# Fitting a nanobody to small archaeal modifier protein 2

How does a binder grip a surface where acidic side chains, hydrophobic patches and exposed backbone lie side by side? Covering hydrophobic groups is generally favorable, but polar groups that lose their water need new partners. This is the problem posed by our target, small archaeal modifier protein 2 from Methanosarcinaceae.

Target sequence: MSKKVHVRIQAGALCGAMEEISEQTVEIGENLTYENLLDILGINDGTVIVLNEGNAVPLDGIISSDKLTVMRVVSGG

Starting nanobody: QVQLQESGGGLVQAGGSLRLSCAASGSISYDSVSGWYRQAPGKQREFVAISVLDFYMYAGSVKGRFTISRDNAKNTVYLQMNSLEPEDTAVYYCNVRQGRQTYWGQGTQVTVSA

Predicted starting complex, target first:
Amino acid sequence: MSKKVHVRIQAGALCGAMEEISEQTVEIGENLTYENLLDILGINDGTVIVLNEGNAVPLDGIISSDKLTVMRVVSGG
Amino acid sequence: QVQLQESGGGLVQAGGSLRLSCAASGSISYDSVSGWYRQAPGKQREFVAISVLDFYMYAGSVKGRFTISRDNAKNTVYLQMNSLEPEDTAVYYCNVRQGRQTYWGQGTQVTVSA
Repeated sequence: MSKKVHVRIQAGALCGAMEEISEQTVEIGENLTYENLLDILGINDGTVIVLNEGNAVPLDGIISSDKLTVMRVVSGG
Repeated sequence: QVQLQESGGGLVQAGGSLRLSCAASGSISYDSVSGWYRQAPGKQREFVAISVLDFYMYAGSVKGRFTISRDNAKNTVYLQMNSLEPEDTAVYYCNVRQGRQTYWGQGTQVTVSA
């Protein structure tokens, strides 16, 4: 059984770089983790935070919300 | 691999303070995501604080009372907890993520009596 999760992606909050805010809906199976979601979205760096209603979630947790924000926290390198 | 060890929990009266420490057995990279979560009996684990680079975020219920920090020279993450309330009673877990490697501590009990 699949569910739809609405994902808002924000980038560049700390770096001062202009960010693109994108939104997409992803259908996922039951018991997928936030890390699995990041893999589906093609987001591979370790400086992202996933938020559920403004609260950070550990990436190894099971997705329990239908609305999420992925925030990139990047120091320009 | 990195192992995390929490310490600093205990029994404290309401209004008191505690400082939790989370010592890592290996080097923690400067861009790791460090956090504290807590779980009270019969409840789901909930977010407390997170830190990465210069970014800090706190749960609304602890904002202004708790402060996350880290000492990179000691490979240690801290949670300073002030103005403790009975509702803060929980097992507190340290979490560190480096890339896709996620590490959890064993938890430390904090009990706040009325």

All structures and binding outcomes here come from computation, and none has been measured. Residues are numbered sequentially along each chain, not by an antibody convention. Each design mutates the best so far, called the template, whose binding loops are CDR1, CDR2 and CDR3.

## 1. F55V and R100Y

The binder's Phe55, in CDR2, rests on target Leu14, Ile49, Met71 and Val73. Its Arg100, in CDR3, touches target Glu35, forms a salt bridge with Asp39 and hydrogen-bonds to the Ile43 backbone. Does the F55V/R100Y design bind more tightly than the template?

Result: No, it is predicted to bind far less tightly, and no reliable complex emerges. Lost hydrophobic contact, lost charge pairing or both could be responsible.

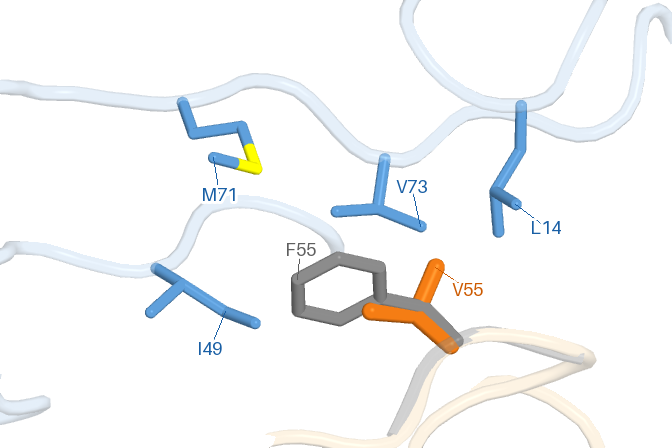
F55V overlaid on the template's pose near target Leu14, Ile49, Met71 and Val73, with the old side chain gray, the new orange and target residues blue. These views use one predicted model apiece and draw its polar contacts as dashes; the discussion ignores those that don't recur across predictions.

## 2. Y56K and R100K

Binder Tyr56, in CDR2, has no lasting target contact, while Arg100 pairs with target Asp39. How does Y56K/R100K compare with the template?

Result: It probably outperforms the template, and replaces it. Lys100 forms salt bridges with target Glu35, Asp39 and Asp45, suggesting that its compact charged tip suits this acidic cluster. Lys56 finds no partner, though its charge could contribute from a distance.

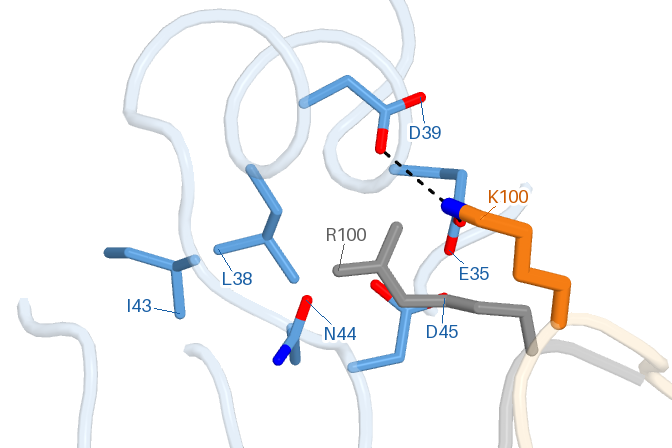
R100K beside target Glu35, Asp39, Ile43 and Asp45.

## 3. I50F and N95M

Binder Ile50, in CDR2, sits against target Ile49 and Ala56, and CDR3's Asn95 grazes target Pro58. Should you prioritize I50F/N95M when choosing binders to make?

Result: No, predicted binding falls sharply. With no dependable bound structure, crowding by the larger side chains is only a possible explanation.

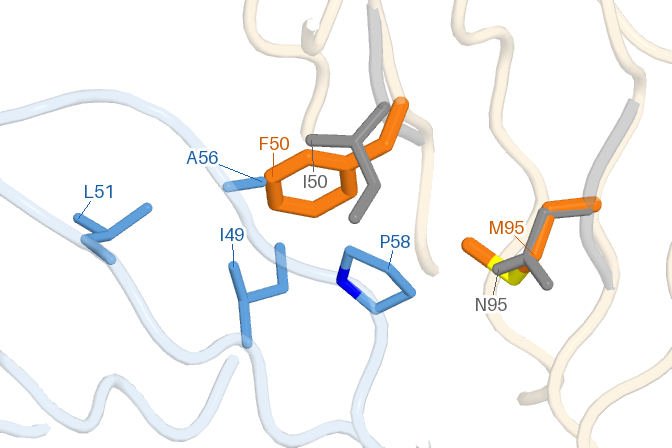
I50F and N95M overlaid on the template's pose near target Ile49, Leu51, Ala56 and Pro58.

## 4. T102H

Binder Thr102, in CDR3, touches target Asp60. Would T102H disrupt binding?

Result: No, it enhances predicted binding and gives a new template. His102 keeps that contact, reaches target Leu59 and hydrogen-bonds to Glu35, against which binder Lys100 now rests. The imidazole ring appears to span a gap that threonine cannot.

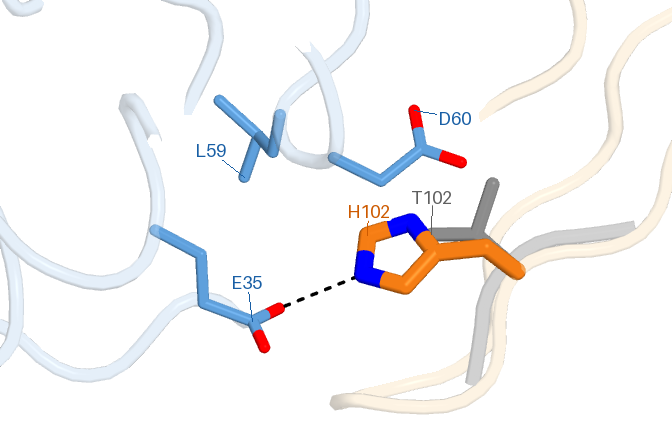
T102H beside target Glu35, Leu59 and Asp60.

## 5. S34V and K56Y

Neither the binder's Ser34, in CDR1, nor its Lys56 contacts the target consistently. Is complex formation favored or disfavored by S34V/K56Y?

Result: Neither, as computed binding is about the same, and the template stays. The new residues also lack steady contacts. Restoring Tyr56 at no evident cost suggests that R100K drove the gain in design 2, unless S34V masks a loss.

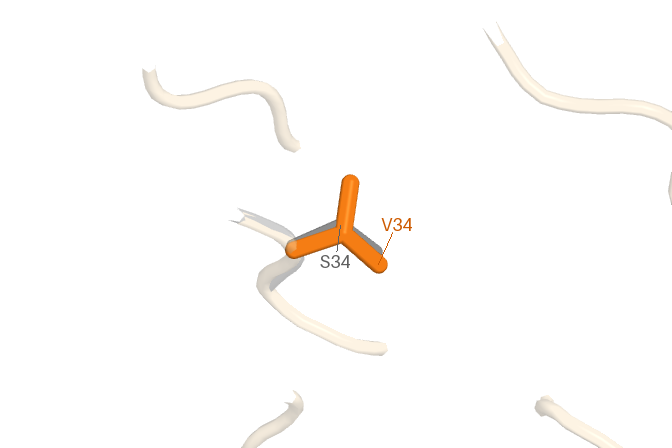
S34V, with no target residue near enough to draw.

## 6. R97Y

Binder Arg97, in CDR3, hydrogen-bonds to the backbone of target Gly46 and Val48 and lies against Leu59. Does the R97Y design bind more tightly than the template?

Result: No, modelled binding is far weaker, with no convincing placement on the target. Tyrosine's lone hydroxyl probably cannot replace arginine's charged group, which can donate hydrogen bonds to several carbonyls at once.

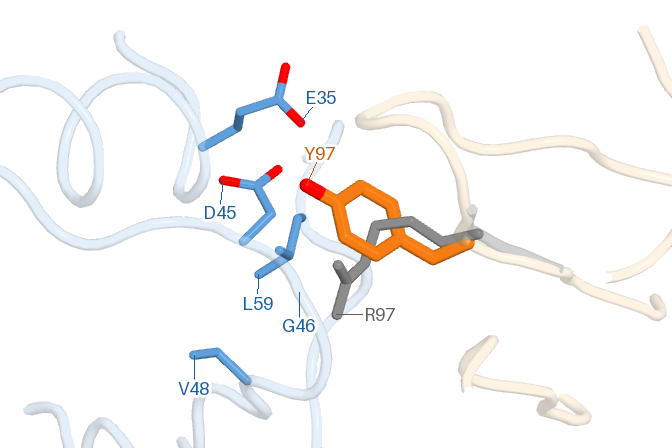
R97Y overlaid on the template's pose near target Gly46, Val48 and Leu59.

## 7. L53I and K100G

Binder Leu53, in CDR2, covers target Thr47, Val73, Val74 and Ser75. Binder Lys100 touches target Glu35 and pairs with Asp39 and Asp45. How does L53I/K100G fare against the template?

Result: It probably underperforms by a wide margin. Ile53 only brushes target Val74, and Gly100 loses the salt bridges. Either loss could matter, and new contacts from binder Phe55 to target Ala13 and binder Arg97 to the target's Asp45 backbone do not compensate.

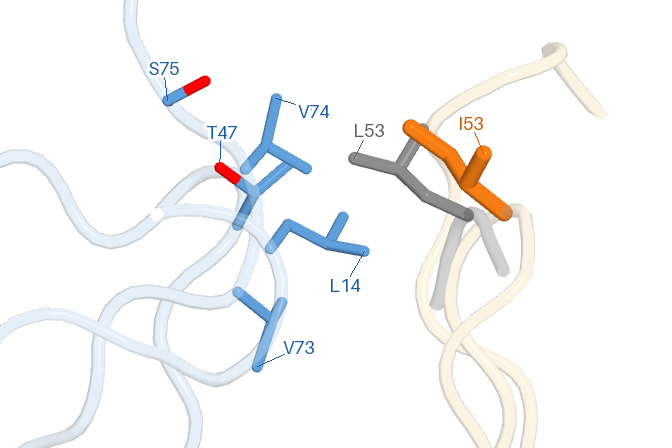
L53I beside target Thr47, Val73, Val74 and Ser75.

## 8. R97Y and H102Y

Binder Arg97 holds the target backbone, while His102 engages target Glu35, Leu59 and Asp60. Does R97Y/H102Y deserve priority?

Result: No, expected binding drops steeply and the complex is uncertain. R97Y does this alone, so we learn little about H102Y.

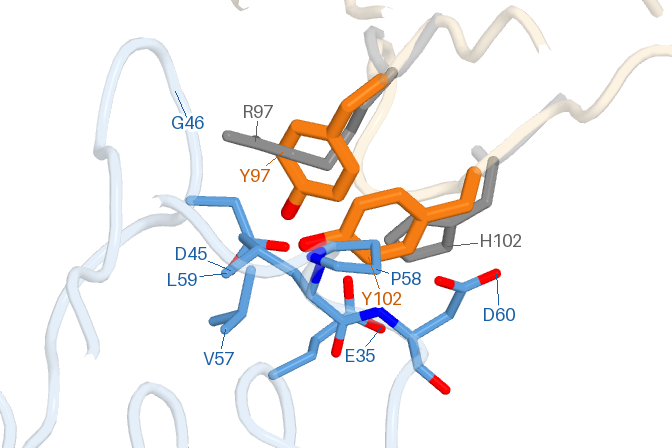
R97Y and H102Y overlaid on the template's pose near target Glu35, Gly46, Leu59 and Asp60.

## 9. K100R and H102T

The binder's Lys100 and His102 share target Glu35 as a partner. Would restoring the starting residues through K100R/H102T disrupt binding?

Result: Yes, predicted binding weakens. Arg100 pairs with target Asp39 but not Asp45, and Thr102 touches only target Asp60. Other binder residues lose contacts with target Gly46, Thr47 and Ile49. A thinner polar network plausibly explains the decline.

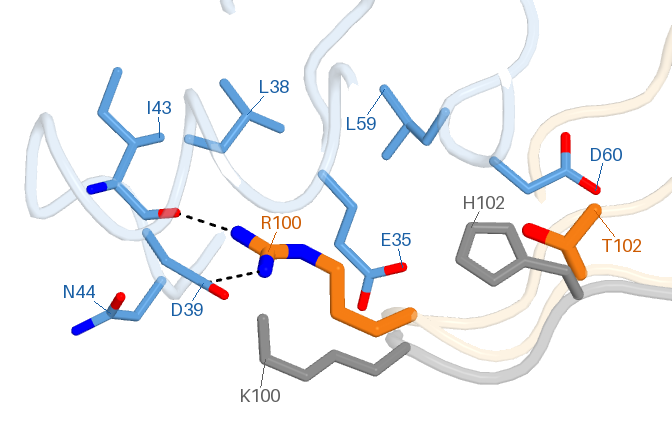
K100R and H102T beside target Glu35, Asp39, Leu59 and Asp60.

## 10. R97W and K100H

Binder Arg97 and Lys100 bring positive charge to the target's backbone and acidic cluster, respectively. Is complex formation favored or disfavored by R97W/K100H?

Result: Strongly disfavored in the prediction, which finds no trustworthy arrangement. Tryptophan is neutral and histidine mostly so, which probably leaves both target features poorly matched.

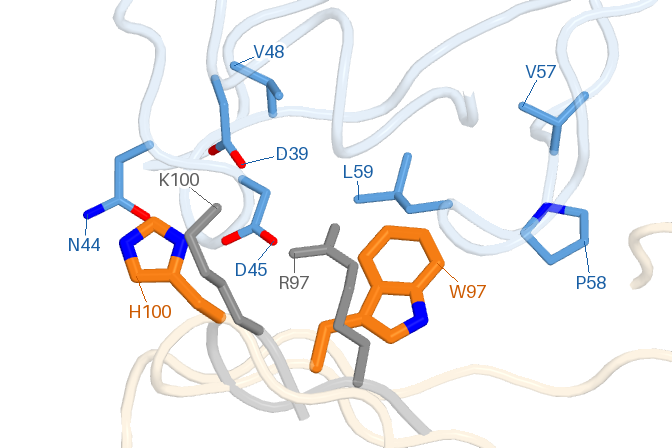
R97W and K100H overlaid on the template's pose near target Asp39, Asp45, Val48 and Leu59.

## 11. D54Y

Binder Asp54, in CDR2, just skims target Leu14. Does the D54Y design bind more tightly than the template?

Result: No, it is predicted to bind about as tightly, so Asp54 stays. Tyr54 makes no persistent contact, which may be why such a different side chain changes so little.

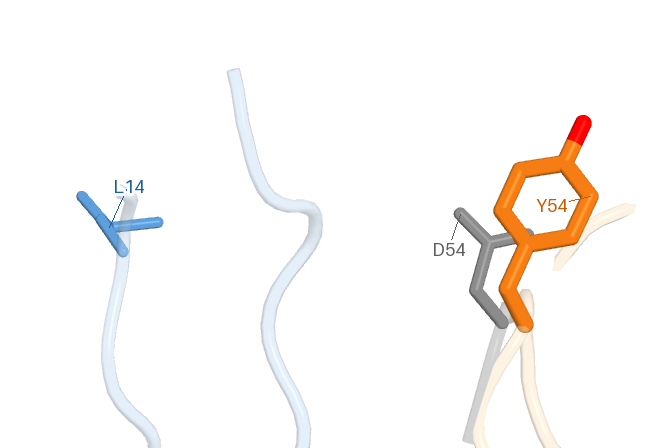
D54Y beside target Leu14.

## 12. V33I and H102T

Binder Val33, in CDR1, lightly touches target Gly46, Thr47 and Val48, while His102 spans target Glu35, Leu59 and Asp60. How does V33I/H102T compare with the template?

Result: It probably falls far short. Ile33 presses on target Gly46, and Thr102 loses steady contact. Binder Arg97 and Gly99 gain hydrogen bonds to the target backbone, but Val52 and Leu53 leave target Thr47, and Val52 also leaves target Ile49. The larger Ile33 may shift the binder, compounding the loss of histidine.

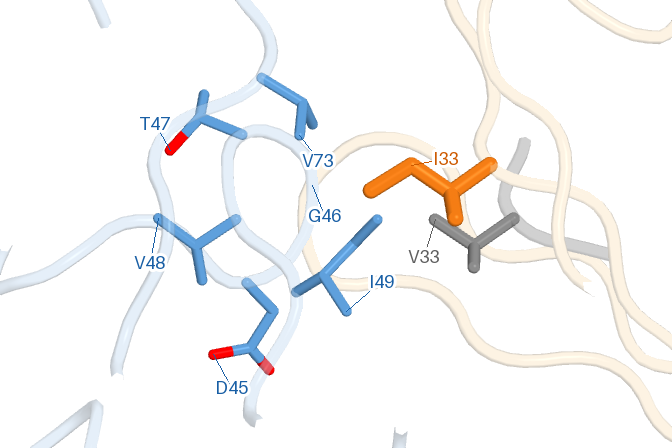
V33I beside target Gly46, Thr47 and Val48.

## 13. I50Y and V52K

In CDR2, binder Ile50 meets target Ile49 and Ala56, and Val52 meets target Thr47, Ile49 and Val73. Should you prioritize I50Y/V52K?

Result: No, computed binding falls greatly, leaving no credible docking. A bulky ring at position 50 may crowd the interface, as suspected in design 3, and burying Lys52 against hydrophobic residues could also be costly.

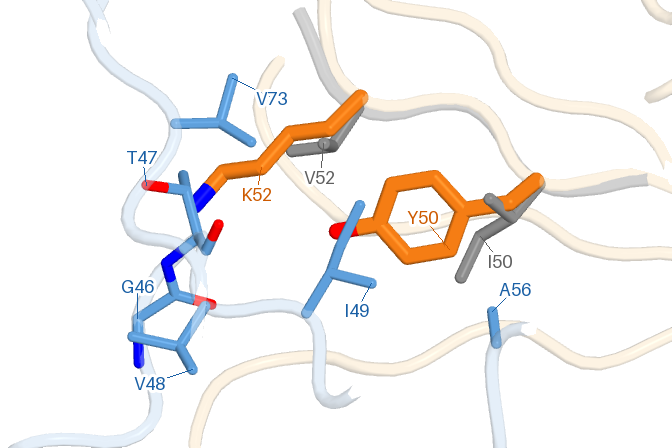
I50Y and V52K overlaid on the template's pose near target Thr47, Ile49, Ala56 and Val73.

## 14. I50F and R97L

Binder Ile50 nestles against target Ile49 and Ala56, while Arg97 bonds to target Gly46 and Val48. Would I50F/R97L disrupt binding?

Result: Yes, severely according to the model, which settles on no firm complex. Leucine's side chain cannot hydrogen-bond and phenylalanine may be too large, but their effects cannot be separated.

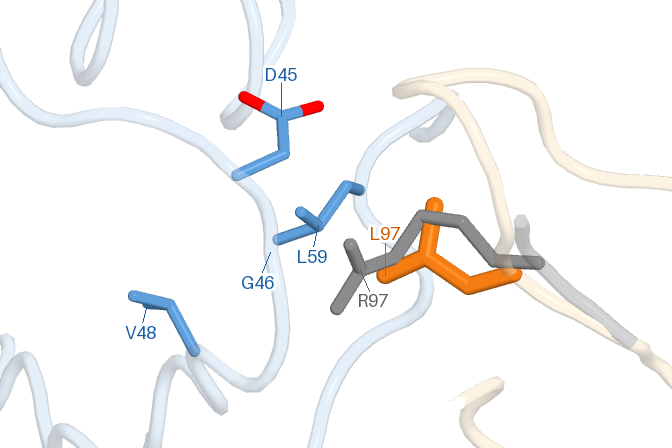
R97L overlaid on the template's pose near target Asp45, Gly46, Val48 and Leu59.

## 15. S32A and F55Q

Binder Ser32, in CDR1, has no regular partner, while Phe55 lies on target Leu14, Ile49, Met71 and Val73. Is complex formation favored or disfavored by S32A/F55Q?

Result: Favored in the prediction, and both mutations enter the template. Gln55 touches target Ala13 and Leu14 and hydrogen-bonds to the backbone of Leu14 and Cys15. Binder Met57 gains target Leu14, although Val52 loses target Ile49 and Leu53 loses target Ser75. Ala32 has no steady contact, so the amide's bonds are the likelier cause, though neither mutation is tested alone.

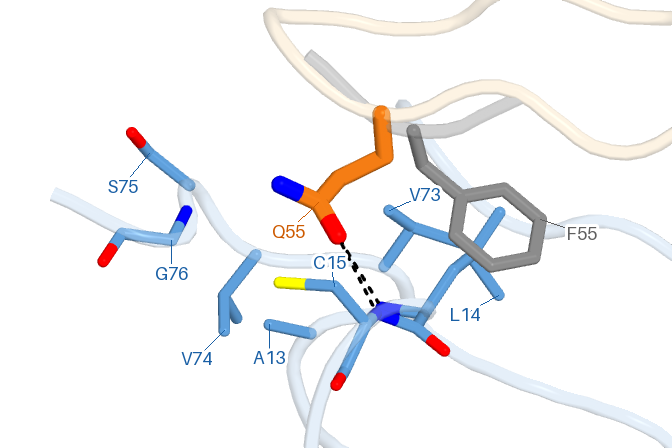
F55Q beside target Ala13, Leu14, Cys15 and Val73.

## 16. Q55W and A59T

Binder Gln55 bonds to the target's Leu14 loop, and CDR2's Ala59 grazes target Asn55. Does the Q55W/A59T design bind more tightly than the template?

Result: No, it is expected to bind less tightly. Trp55 returns to target Ile49, Met71 and Val73, while Thr59 still only grazes the target. Binder Val52 and Leu53 regain packing, but Met57 loses target Leu14. Backbone hydrogen bonds seem more valuable here than aromatic bulk, though A59T may contribute.

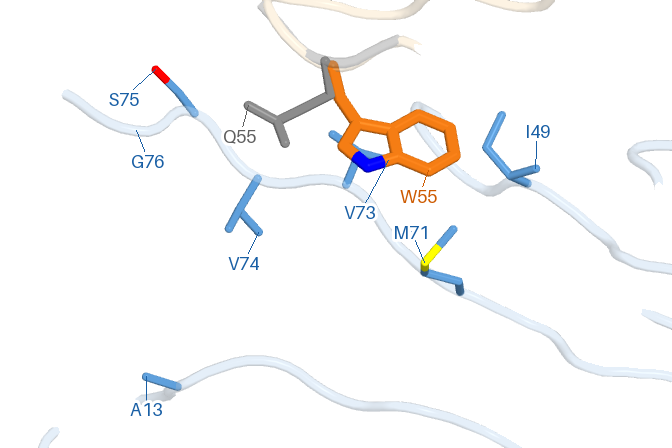
Q55W beside target Ala13, Ile49, Met71 and Val73.

## 17. R97H

Binder Arg97 still links the backbone of target Gly46 and Val48 and leans on Leu59. How does R97H fare against the template?

Result: It probably underperforms badly. His97 keeps the Leu59 contact but loses the hydrogen bonds, presumably for lack of reach. Binder Met57 also leaves target Leu14, and gains between binder Asp31 and target Thr47, and binder Lys100 and target Glu35, are not enough.

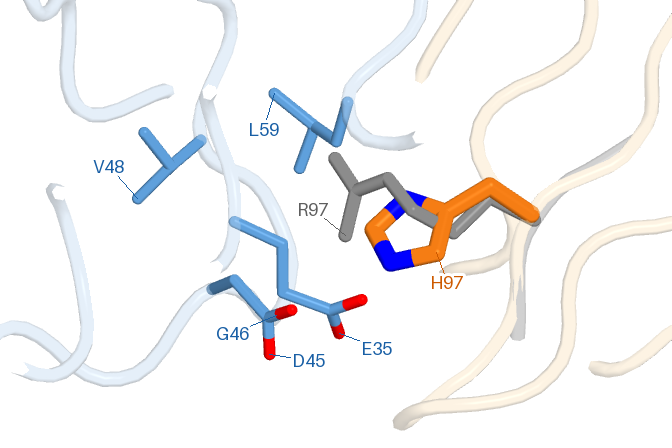
R97H beside target Gly46, Val48 and Leu59.

## 18. D54G and R97L

In this template, binder Asp54 hydrogen-bonds to the target backbone at Gly76, as Arg97 does at Gly46 and Val48. Is D54G/R97L worth prioritizing?

Result: No, predicted binding plunges, and no reliable structure results. Other replacements of Arg97 suggest that its loss could suffice, leaving the effect of D54G unknown.

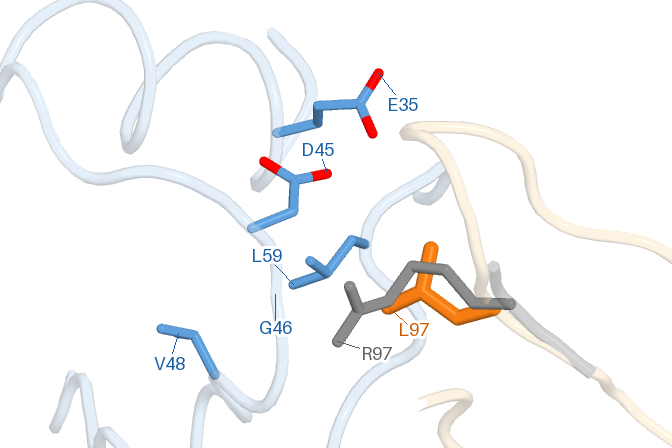
R97L overlaid on the template's pose near target Glu35, Gly46, Val48 and Leu59.

## What this target wants from a binder

The best overall is design 15, which carries S32A, F55Q, Y56K, R100K and T102H. It is predicted to bind far better than the starting nanobody, through a confidently modelled interface.

Final sequence: QVQLQESGGGLVQAGGSLRLSCAASGSISYDAVSGWYRQAPGKQREFVAISVLDQKMYAGSVKGRFTISRDNAKNTVYLQMNSLEPEDTAVYYCNVRQGKQHYWGQGTQVTVSA

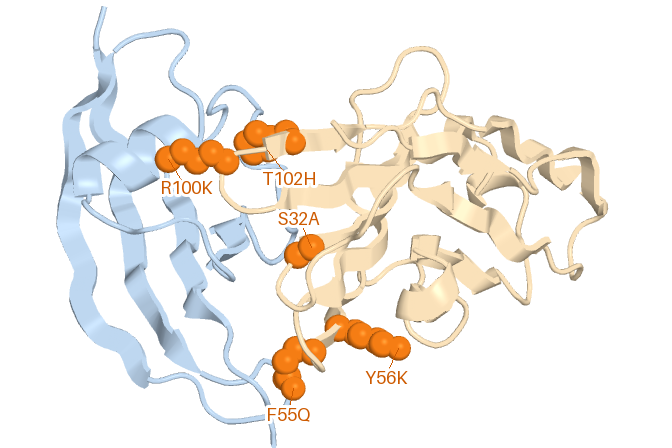
The whole final complex, with the target pale blue, the binder pale orange and side chains that differ from the start as orange spheres.

The predictions favor a CDR3 rich in positive charge and hydrogen-bond donors. Binder Arg97 reaches the backbone of target Gly46 and Val48, Lys100 meets target Glu35, Asp39 and Asp45, and His102 spans target Glu35, Leu59 and Asp60. Single mutations make the evidence clearest at positions 97 and 102.

In CDR2, they favor keeping the aliphatic Ile50, Val52 and Leu53 over the patch around target Ile49 and Val73, with glutamine at binder position 55 to bond to the Leu14 loop. These preferences rest on paired mutations. Binder Met57 and the framework's Tyr37, Phe47 and Trp104 complete the interface but are never varied, while positions 32, 34 and 56 appear tolerant.

The predictions argue against replacing Arg97, removing the charge at position 100, or placing an aromatic ring at 50 or lysine at 52. Where this target offers backbone or acids, they lean toward a polar side chain of suitable reach over added hydrophobic bulk.